# Side-chain edits to a minibinder against EthD

The target was the ethyl tert-butyl ether degradation protein EthD from Mycobacteriaceae, with the sequence: MSILMVTYVGDSTSRFDRKYYDTQHISLVQQAWGQFGLQRTEVFYAVDAGQYPDVVVMCLCHFADRAGLDRALAAAESESVVADIASFTDITPMRTIIAAAAS

The starting design was a 90-residue helical minibinder: SQKERRAKLKKLVRKSVTTIKLLLAVLAKRETKKTRKANESAVAQVVREFAKQIREFIRKHPVKGGKKLLRLFFRKVRKAIREQRRKQQQ

The predicted pose of the binder on its target:
């Protein structure tokens, strides 16, 4: 099992439309990558006690295996995922592949 | 400019540490005895990836104090890991 970690790291003034991301963008991701073994997506928002906390959003995309993850990133369907980013944020995401924790 | 490049590097370090703190918190909330070692490995992998990005920035955009900022990144990451472990023991 392999995880794609997608991270949006902005500052306190960064635009990030949580409702659109949680519903519209995540649905598009699942539609685009389901065929490549995407099994689950989890979205986390940083909770910081600071006065004007930075926008930090992380999505863990759980794939059945590394080969499927690699195919998803290379697939033409990913063009729609990338194009949709502007609909909810101006932050350029960081993508990191990590080994899944044993369950 | 040197000033602009240094400011961008400081920002990259800060954002990277913040991301690692979020990852630490997420993994800790779901951690079991069976997953602890795997969680530690996943965090180490992400730390290495961010360190690689910081080193690449310094290589492409040499700035005075760049290596010091990379050391600061590791210091802050080690502190974050220790603090998260203390919370889990309470």
């Amino acid at each position: 099992m392999s995880i794609l970690m997608v991270t949006y790291v902005g500052d306190s003034t960064s635009r990030f439309d949580r409702k659109y991301y949680d519903t519209q963008h995540i649905s598009l991701v699942q539609q685009a990558w389901g065929q490549f073994g995407l099994q689950r997506t989890e979205v986390f928002y940083a909770v910081d006690a600071g006065q004007y906390p930075d926008v930090v959003v992380m999505c863990l995309c759980h794939f059945a295996d590394r080969a499927g993850l690699d195919r998803a990133l290379a697939a033409a369907e990913s063009e729609s995922v990338v194009a949709d980013i502007a609909s909810f944020t101006d932050i350029t995401p960081m993508r990191t592949i990590i080994a899944a924790a044993a369950s | 400019s040197q000033k602009e490049r240094r400011a961008k590097l400081k920002k990259l370090v800060r954002k990277s540490v913040t991301t690692i703190k979020l990852l630490l918190a997420v993994l800790a909330k779901r951690e079991t005895k069976k997953t602890r070692k795997a969680n530690e490995s996943a965090v180490a992998q992400v730390v290495r990836e961010f360190a690689k990005q910081i080193r690449e920035f310094i290589r492409k955009h040499p700035v005075k104090g760049g290596k010091k900022l990379l050391r600061l990144f590791f210091r802050k990451v080690r502190k974050a890991i220790r603090e998260q472990r203390r919370k889990q023991q309470q």

The site lay mainly on the target's β-strands. From binder helix 1, Lys15, Thr18, Thr19, Leu22, Leu23 and Val26 covered a largely nonpolar target surface that included Met5, Thr7, Val9, Phe44, Val56 and Met58. On either side, binder Arg14 and Arg30 formed salt bridges with target Asp54 and Glu42, respectively. Helix 2 ran along target Met94 to Ala101. All structures and binding outcomes described here came from computational prediction, and none was measured.

Round 1. With the starting design as the current lead, binder Leu22 was changed to Trp, and predicted affinity was far lower. The leucine had rested against target Ala46 and Met58, whereas the variant could not be placed reliably on the target. The double ring of tryptophan was probably too large for this space.

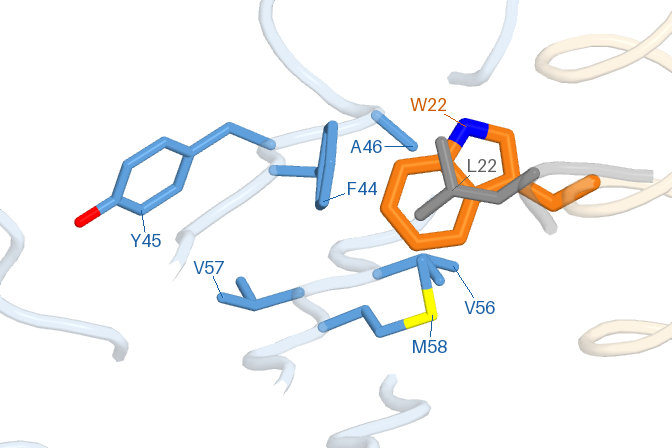
Leu22 to Trp, with the old side chain in gray, the new one in orange and target residues, including Phe44, Ala46 and Met58, in blue. Each close-up shows one of several predicted models, with close polar atoms joined by dashes; the text counts only contacts that most of the models share.

Round 2. The edit Asn39 to Met, in helix 2, was disfavored by the calculation. Neither side chain made a lasting contact with the target, so the contacts did not explain the loss.

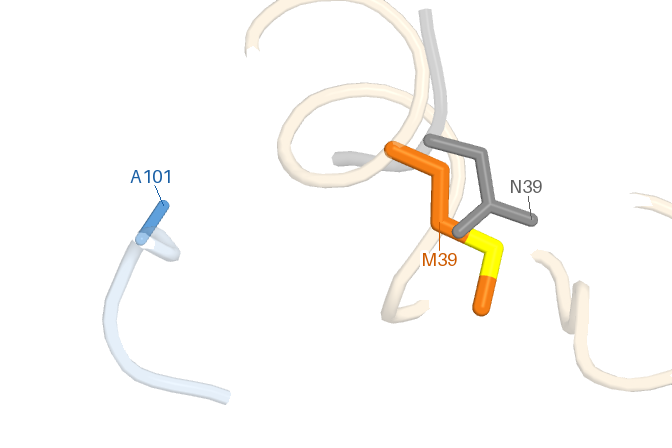
Asn39 to Met, shown with target Ala101.

Round 3. Thr19 to Val and Asn39 to Trp together left predicted affinity about level, and neither was kept. Valine, close to threonine in size and branching, lay against target Thr7 as threonine had, suggesting that the hydroxyl was dispensable at this stage. The tryptophan only grazed target Ala100.

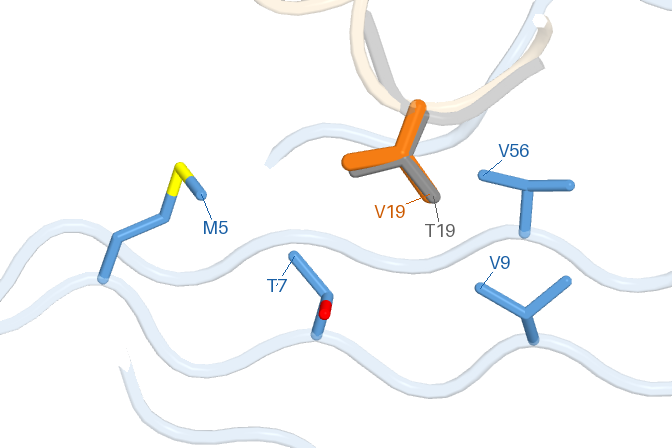
Thr19 to Val, with target Met5, Thr7, Val9 and Val56.

Round 4. Leu23 to Tyr, Ala38 to Ile, Asn39 to Ile and Gln53 to Asp were combined, and the modelled interface deteriorated sharply. Binder Leu23 had touched target Met5 and Met58, while binder Ala38 and Gln53 had met target Ala101 and Met94. No dependable binding arrangement remained. A large, polar-tipped ring may have fitted poorly between the methionines, but no single edit could be blamed.

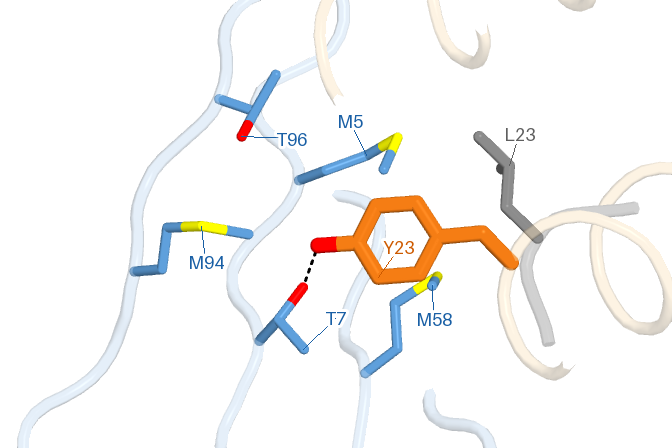
Leu23 to Tyr, with target residues including Met5, Thr7 and Met58.

Round 5. Leu23 to Ile with Gln53 to Val was predicted to diminish binding. Isoleucine kept the contacts with target Met5 and Met58, but the short valine no longer reached target Met94. Binder Thr19 also moved from target Thr7 to Val9, which binder Phe50 now touched too. Either the lost reach or the shifted packing could have been responsible.

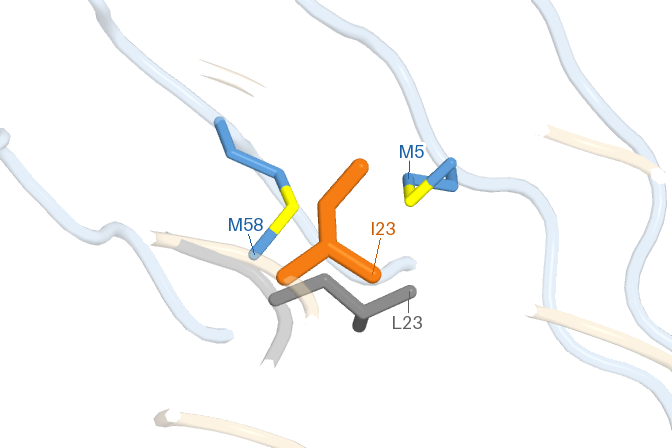
Leu23 to Ile beside target Met5 and Met58.

Round 6. With Val46 to Met in helix 2, the modelled interaction got weaker. Valine had spanned target Met5 and Ile98; methionine touched only Met5, and binder Glu49 lost its contact with target Thr96. A compact, branched side chain seemed to suit this gap better than a long, flexible one.

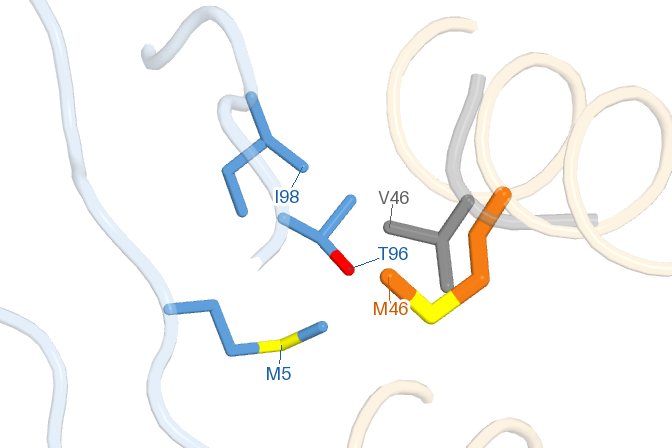
Val46 to Met, with target Met5, Thr96 and Ile98.

Round 7. Thr19 to Gln was strongly disfavored by the calculation. The threonine had sat against target Thr7, and the variant's position on the target became uncertain. Since valine had been tolerated, the likely difficulty was fitting a longer polar side chain between helix and strand.

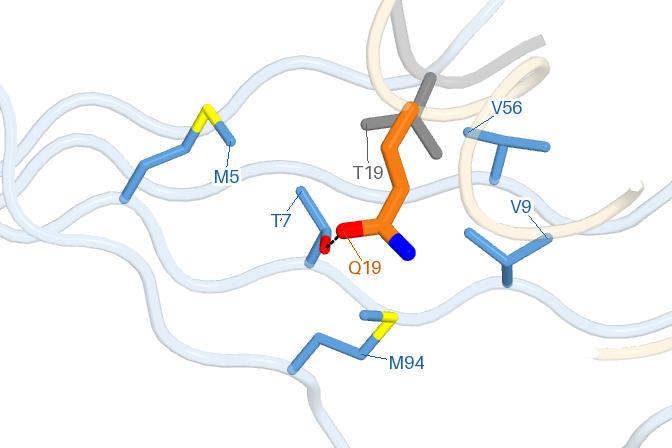
Thr19 to Gln, with target residues including Met5, Thr7 and Val9.

Round 8. Ala25 to Glu and Gln53 to Arg were made together, and predicted affinity was higher. Where glutamine had leaned on target Met94, arginine hydrogen-bonded to target Thr96 and the backbone of Arg95. Binder residue 25 had no persistent contact before or after. The reach and hydrogen-bond donors of arginine offered the likelier explanation, although the edits were not separated. Both were carried forward in the current lead.

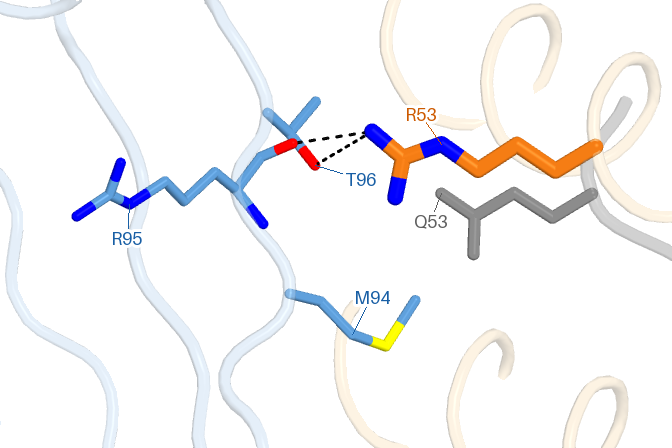
Gln53 to Arg, with target Met94, Arg95 and Thr96.

Round 9. After Thr19 to His and Gln45 to Ile, the modelled interaction got much weaker. Histidine touched target Thr7 and Val9. Isoleucine, which has no polar group, gave up the glutamine's hydrogen bonds to the target backbone at Ile97 and Ala99 and only skimmed the strand. Binder Val46 also parted from target Ile98, and binder Arg53 lost its bond to target Thr96, consistent with a loosened helix 2.

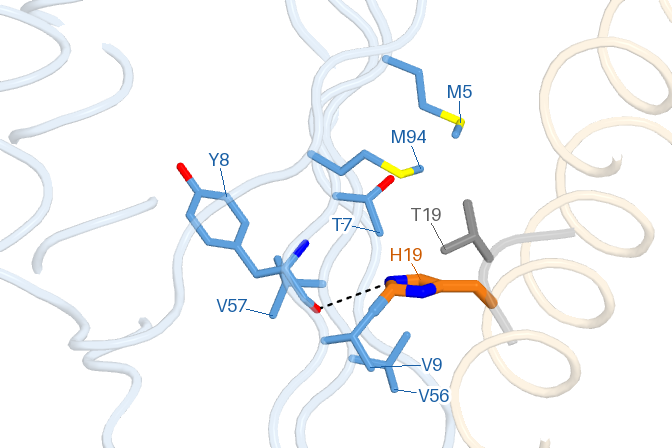
Thr19 to His, with target residues including Thr7, Val9 and Val56.

Round 10. Gln45 to Trp, made alone, was predicted to diminish binding greatly. The ring lay against target Ile97, but the hydrogen bonds to the target backbone and the contact with Ile98 were gone. As round 9 had suggested, nonpolar bulk appeared to be a poor substitute for an amide that could pair with the strand's backbone.

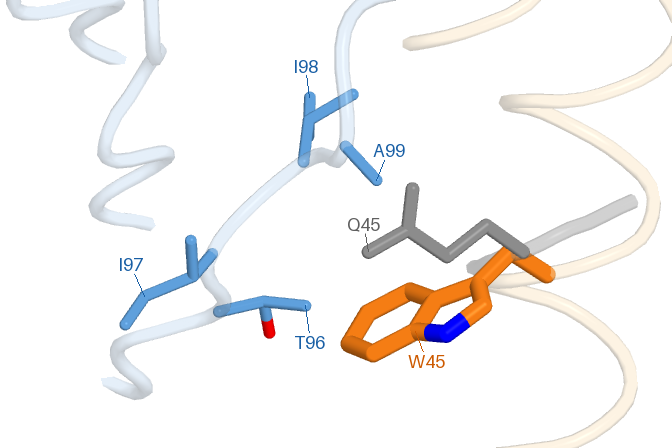
Gln45 to Trp along target Thr96 to Ala99.

Round 11. Thr19 to Trp with Leu23 to Ile gave a far lower predicted affinity. The original residues had contacted target Thr7 and Met5, respectively, and the variant yielded no trustworthy complex. Crowding at binder position 19 would fit the glutamine and histidine results, though Ile23 had also been part of a disfavored pair in round 5.

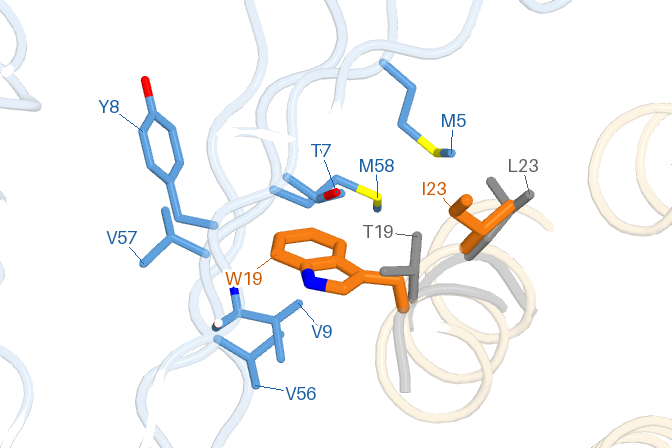
Thr19 to Trp and Leu23 to Ile, laid onto the earlier design's pose, with target residues including Met5, Thr7 and Met58.

Round 12. The calculation heavily disfavored Val26 to Lys combined with Phe50 to Leu. Valine had contacted target Phe44, and phenylalanine target Met94; afterwards the binder could not be positioned with confidence. A charge on a nonpolar patch, the loss of an aromatic ring, or both may have been the cause.

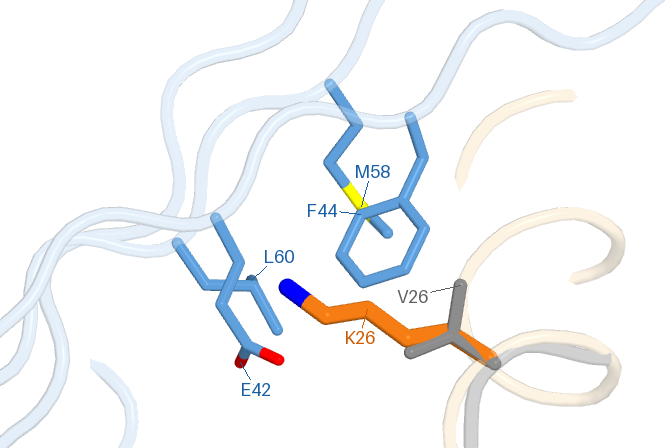
Val26 to Lys, laid onto the earlier design's pose, with target Glu42, Phe44, Met58 and Leu60.

Round 13. Binder Ala42 to Gln was predicted to boost binding greatly, and the variant became the current lead. Alanine had just brushed target Ile98; glutamine extended to target Ile3 and Ile98 through Ala101, still only lightly. Elsewhere, binder Arg14 traded its salt bridge with target Asp54 for a hydrogen bond to the Gly10 backbone, and binder Thr19 hydrogen-bonded to target Thr7. Target Thr96 gained a contact with binder Phe50 but lost its bond to Arg53. The glutamine's own contacts hardly explained so large a gain, which may have reflected a resettling of both helices.

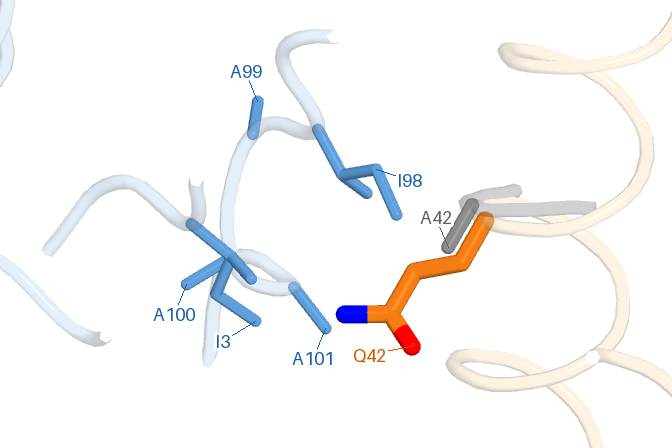
Ala42 to Gln, with target Ile3 and Ile98 to Ala101.

Round 14. Leu22 to Phe, Leu24 to Gln, Gln42 to Ile and Leu72 to Lys were introduced together, and the modelled interface improved. Phenylalanine kept the leucine's contacts with target Ala46, Val56 and Met58 and added Phe44, Tyr45 and Tyr52, while its backbone hydrogen-bonded to Tyr52. Binder Glu25 bonded to that tyrosine too, binder Lys15 bonded to the target Val9 backbone, and binder Ile42 settled against target Ile98, although binder Thr19 lost its hydrogen bond. Binder positions 24 and 72 made no stable contact. A single ring plausibly filled an aromatic pocket where tryptophan had been too large, but its share was not isolated. All four edits entered the current lead.

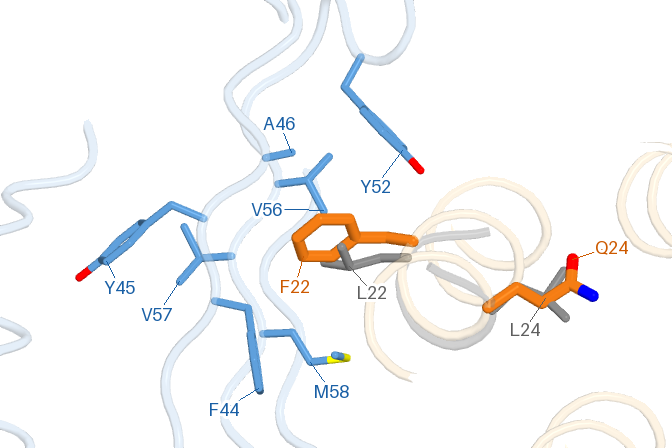
Leu22 to Phe and Leu24 to Gln, with target residues including Phe44, Tyr45 and Tyr52.

Round 15. With Lys15 to Phe and Val46 to Trp, predicted affinity was much lower. Lysine had lain on target Val9 and bonded to its backbone, and valine had fitted against target Met5 and Ile98. No reliable binding mode was found for the variant. Phenylalanine has no side-chain donor, and tryptophan probably overfilled a gap where even methionine had been disfavored.

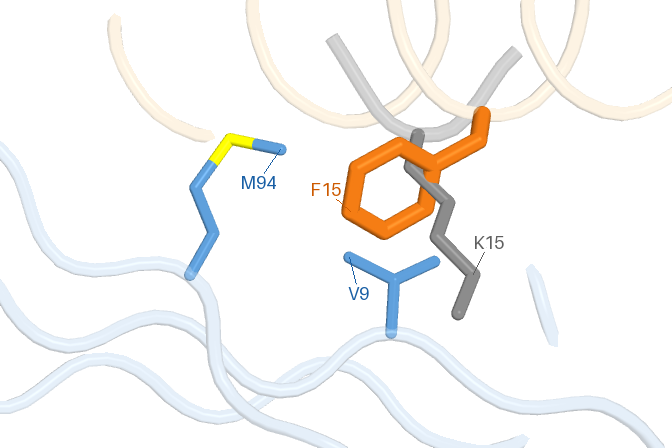
Lys15 to Phe, with target Val9 and Met94.

Round 16. Phe50 to His made the modelled interaction weaker. Phenylalanine had covered target Met94 and Thr96; histidine kept the first contact and hydrogen-bonded to Thr96. Binder Arg14 lost its bond to target Gly10, and binder Thr19 its contact with target Met5. The new hydrogen bond apparently did not repay the loss of a larger, nonpolar ring.

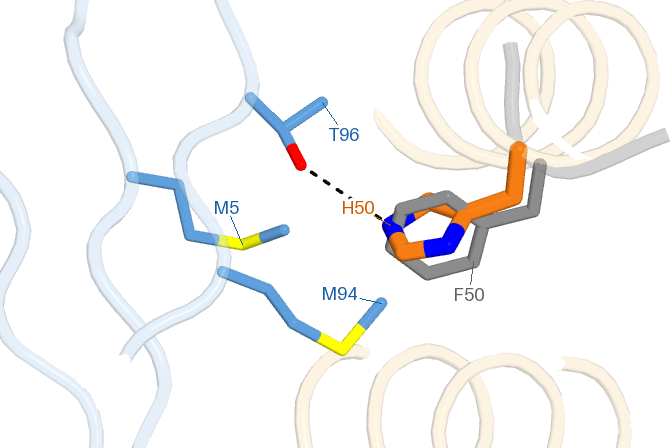
Phe50 to His, with target Met5, Met94 and Thr96.

Round 17. Arg30 to Lys left predicted affinity essentially unchanged, and the current lead kept its arginine. Both residues formed the salt bridge with target Glu42, suggesting that the positive charge mattered more than the group carrying it. Binder Glu25 gained a hydrogen bond to target Gln51, while binder Val26 lost touch with target Met58.

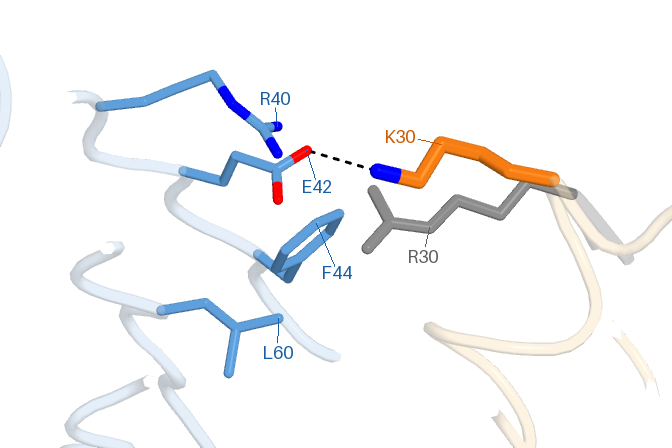
Arg30 to Lys, with target Arg40, Glu42, Phe44 and Leu60.

Round 18. Under Phe22 to Ile, Gln45 to Gly, Val46 to Pro and Arg53 to Gln, the modelled interface deteriorated severely. Isoleucine retained only target Tyr52 and Val56 from the ring's pocket, and binder positions 45 and 53 lost their hydrogen bonds to the target backbone. Proline still touched target Met5 and Ile98, but adjacent glycine and proline tend to destabilize a helix. Several of these changes probably contributed.

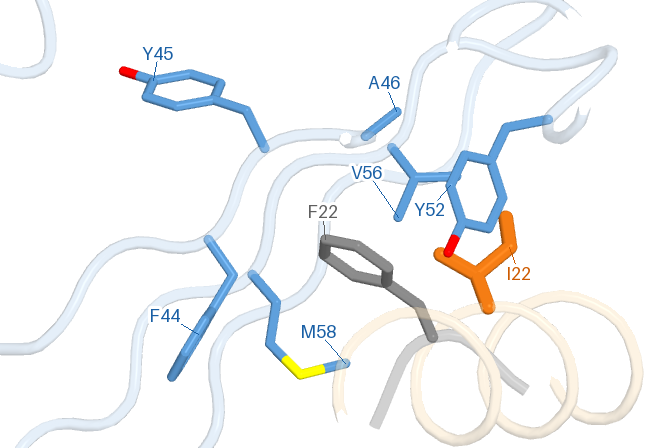
Phe22 to Ile, with target residues including Phe44, Tyr52 and Val56.

Round 19. Thr18 to Leu, Lys21 to Met, Leu23 to Phe and Val46 to Tyr were together predicted to diminish binding by a wide margin. Binder residue 18 left target Val9 and Val56 for Tyr52, which the new methionine also touched. Phenylalanine added target Thr7, and tyrosine exchanged target Ile98 for Met94 and a hydrogen bond to Thr96. However, binder Arg14, Lys15 and Glu25 all lost hydrogen bonds, suggesting that the added bulk had displaced helix 1.

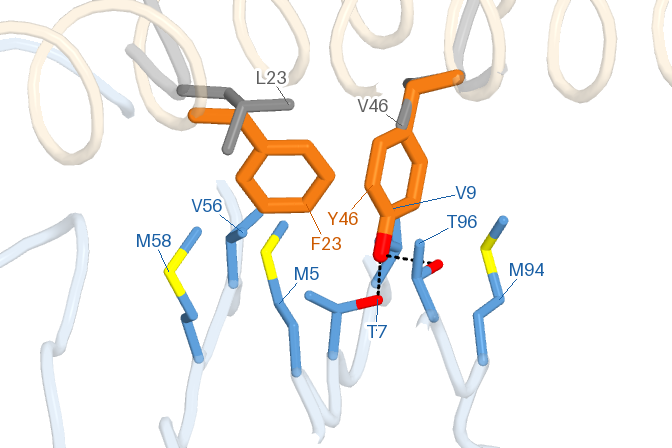
Val46 to Tyr and Leu23 to Phe, with the old binder laid onto the new pose and target residues including Met5, Met58 and Thr96.

The best design was that of round 14, which carried Leu22 to Phe, Leu24 to Gln, Ala25 to Glu, Ala42 to Ile, Gln53 to Arg and Leu72 to Lys. Its predicted affinity was far higher than that of the starting design, and its interface was modelled with confidence.

Its sequence was: SQKERRAKLKKLVRKSVTTIKFLQEVLAKRETKKTRKANESIVAQVVREFAKRIREFIRKHPVKGGKKLLRKFFRKVRKAIREQRRKQQQ

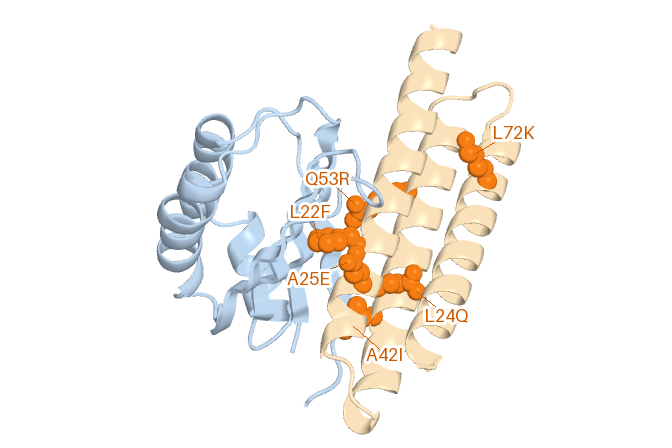
The whole final complex, with the target in pale blue, the binder in pale orange and side chains that differ from the start as orange spheres.

Overall, the predictions favored a closely fitted nonpolar core bordered by polar contacts. On binder helix 1, the preferred design placed phenylalanine at position 22 among target Phe44, Tyr45 and Tyr52, with binder Glu25 bonding to Tyr52. Binder Leu23 and Val26 covered target Met5, Met58 and Phe44, and binder position 19 suited a small, branched threonine or valine. At the margins, binder Arg14 and Lys15 bonded to the target backbone, Arg14 again paired with target Asp54 in the final model, and either arginine or lysine at binder position 30 complemented target Glu42.

On binder helix 2, the calculation favored compact valine at 46 and phenylalanine at 50, flanked by Gln45 and Arg53, which hydrogen-bonded to the target backbone. At binder position 42, glutamine was strongly preferred to alanine, and isoleucine served in the best design, though it was never tested alone.

The predictions argued against tryptophan at binder position 22, larger residues at 19 or 46, histidine at 50 and removal of the amide at 45. Aromatic rings at 23 and lysine at 26 were also disfavored, but only alongside other edits. New contacts did not by themselves raise predicted affinity, particularly when existing hydrogen bonds to the target backbone were lost.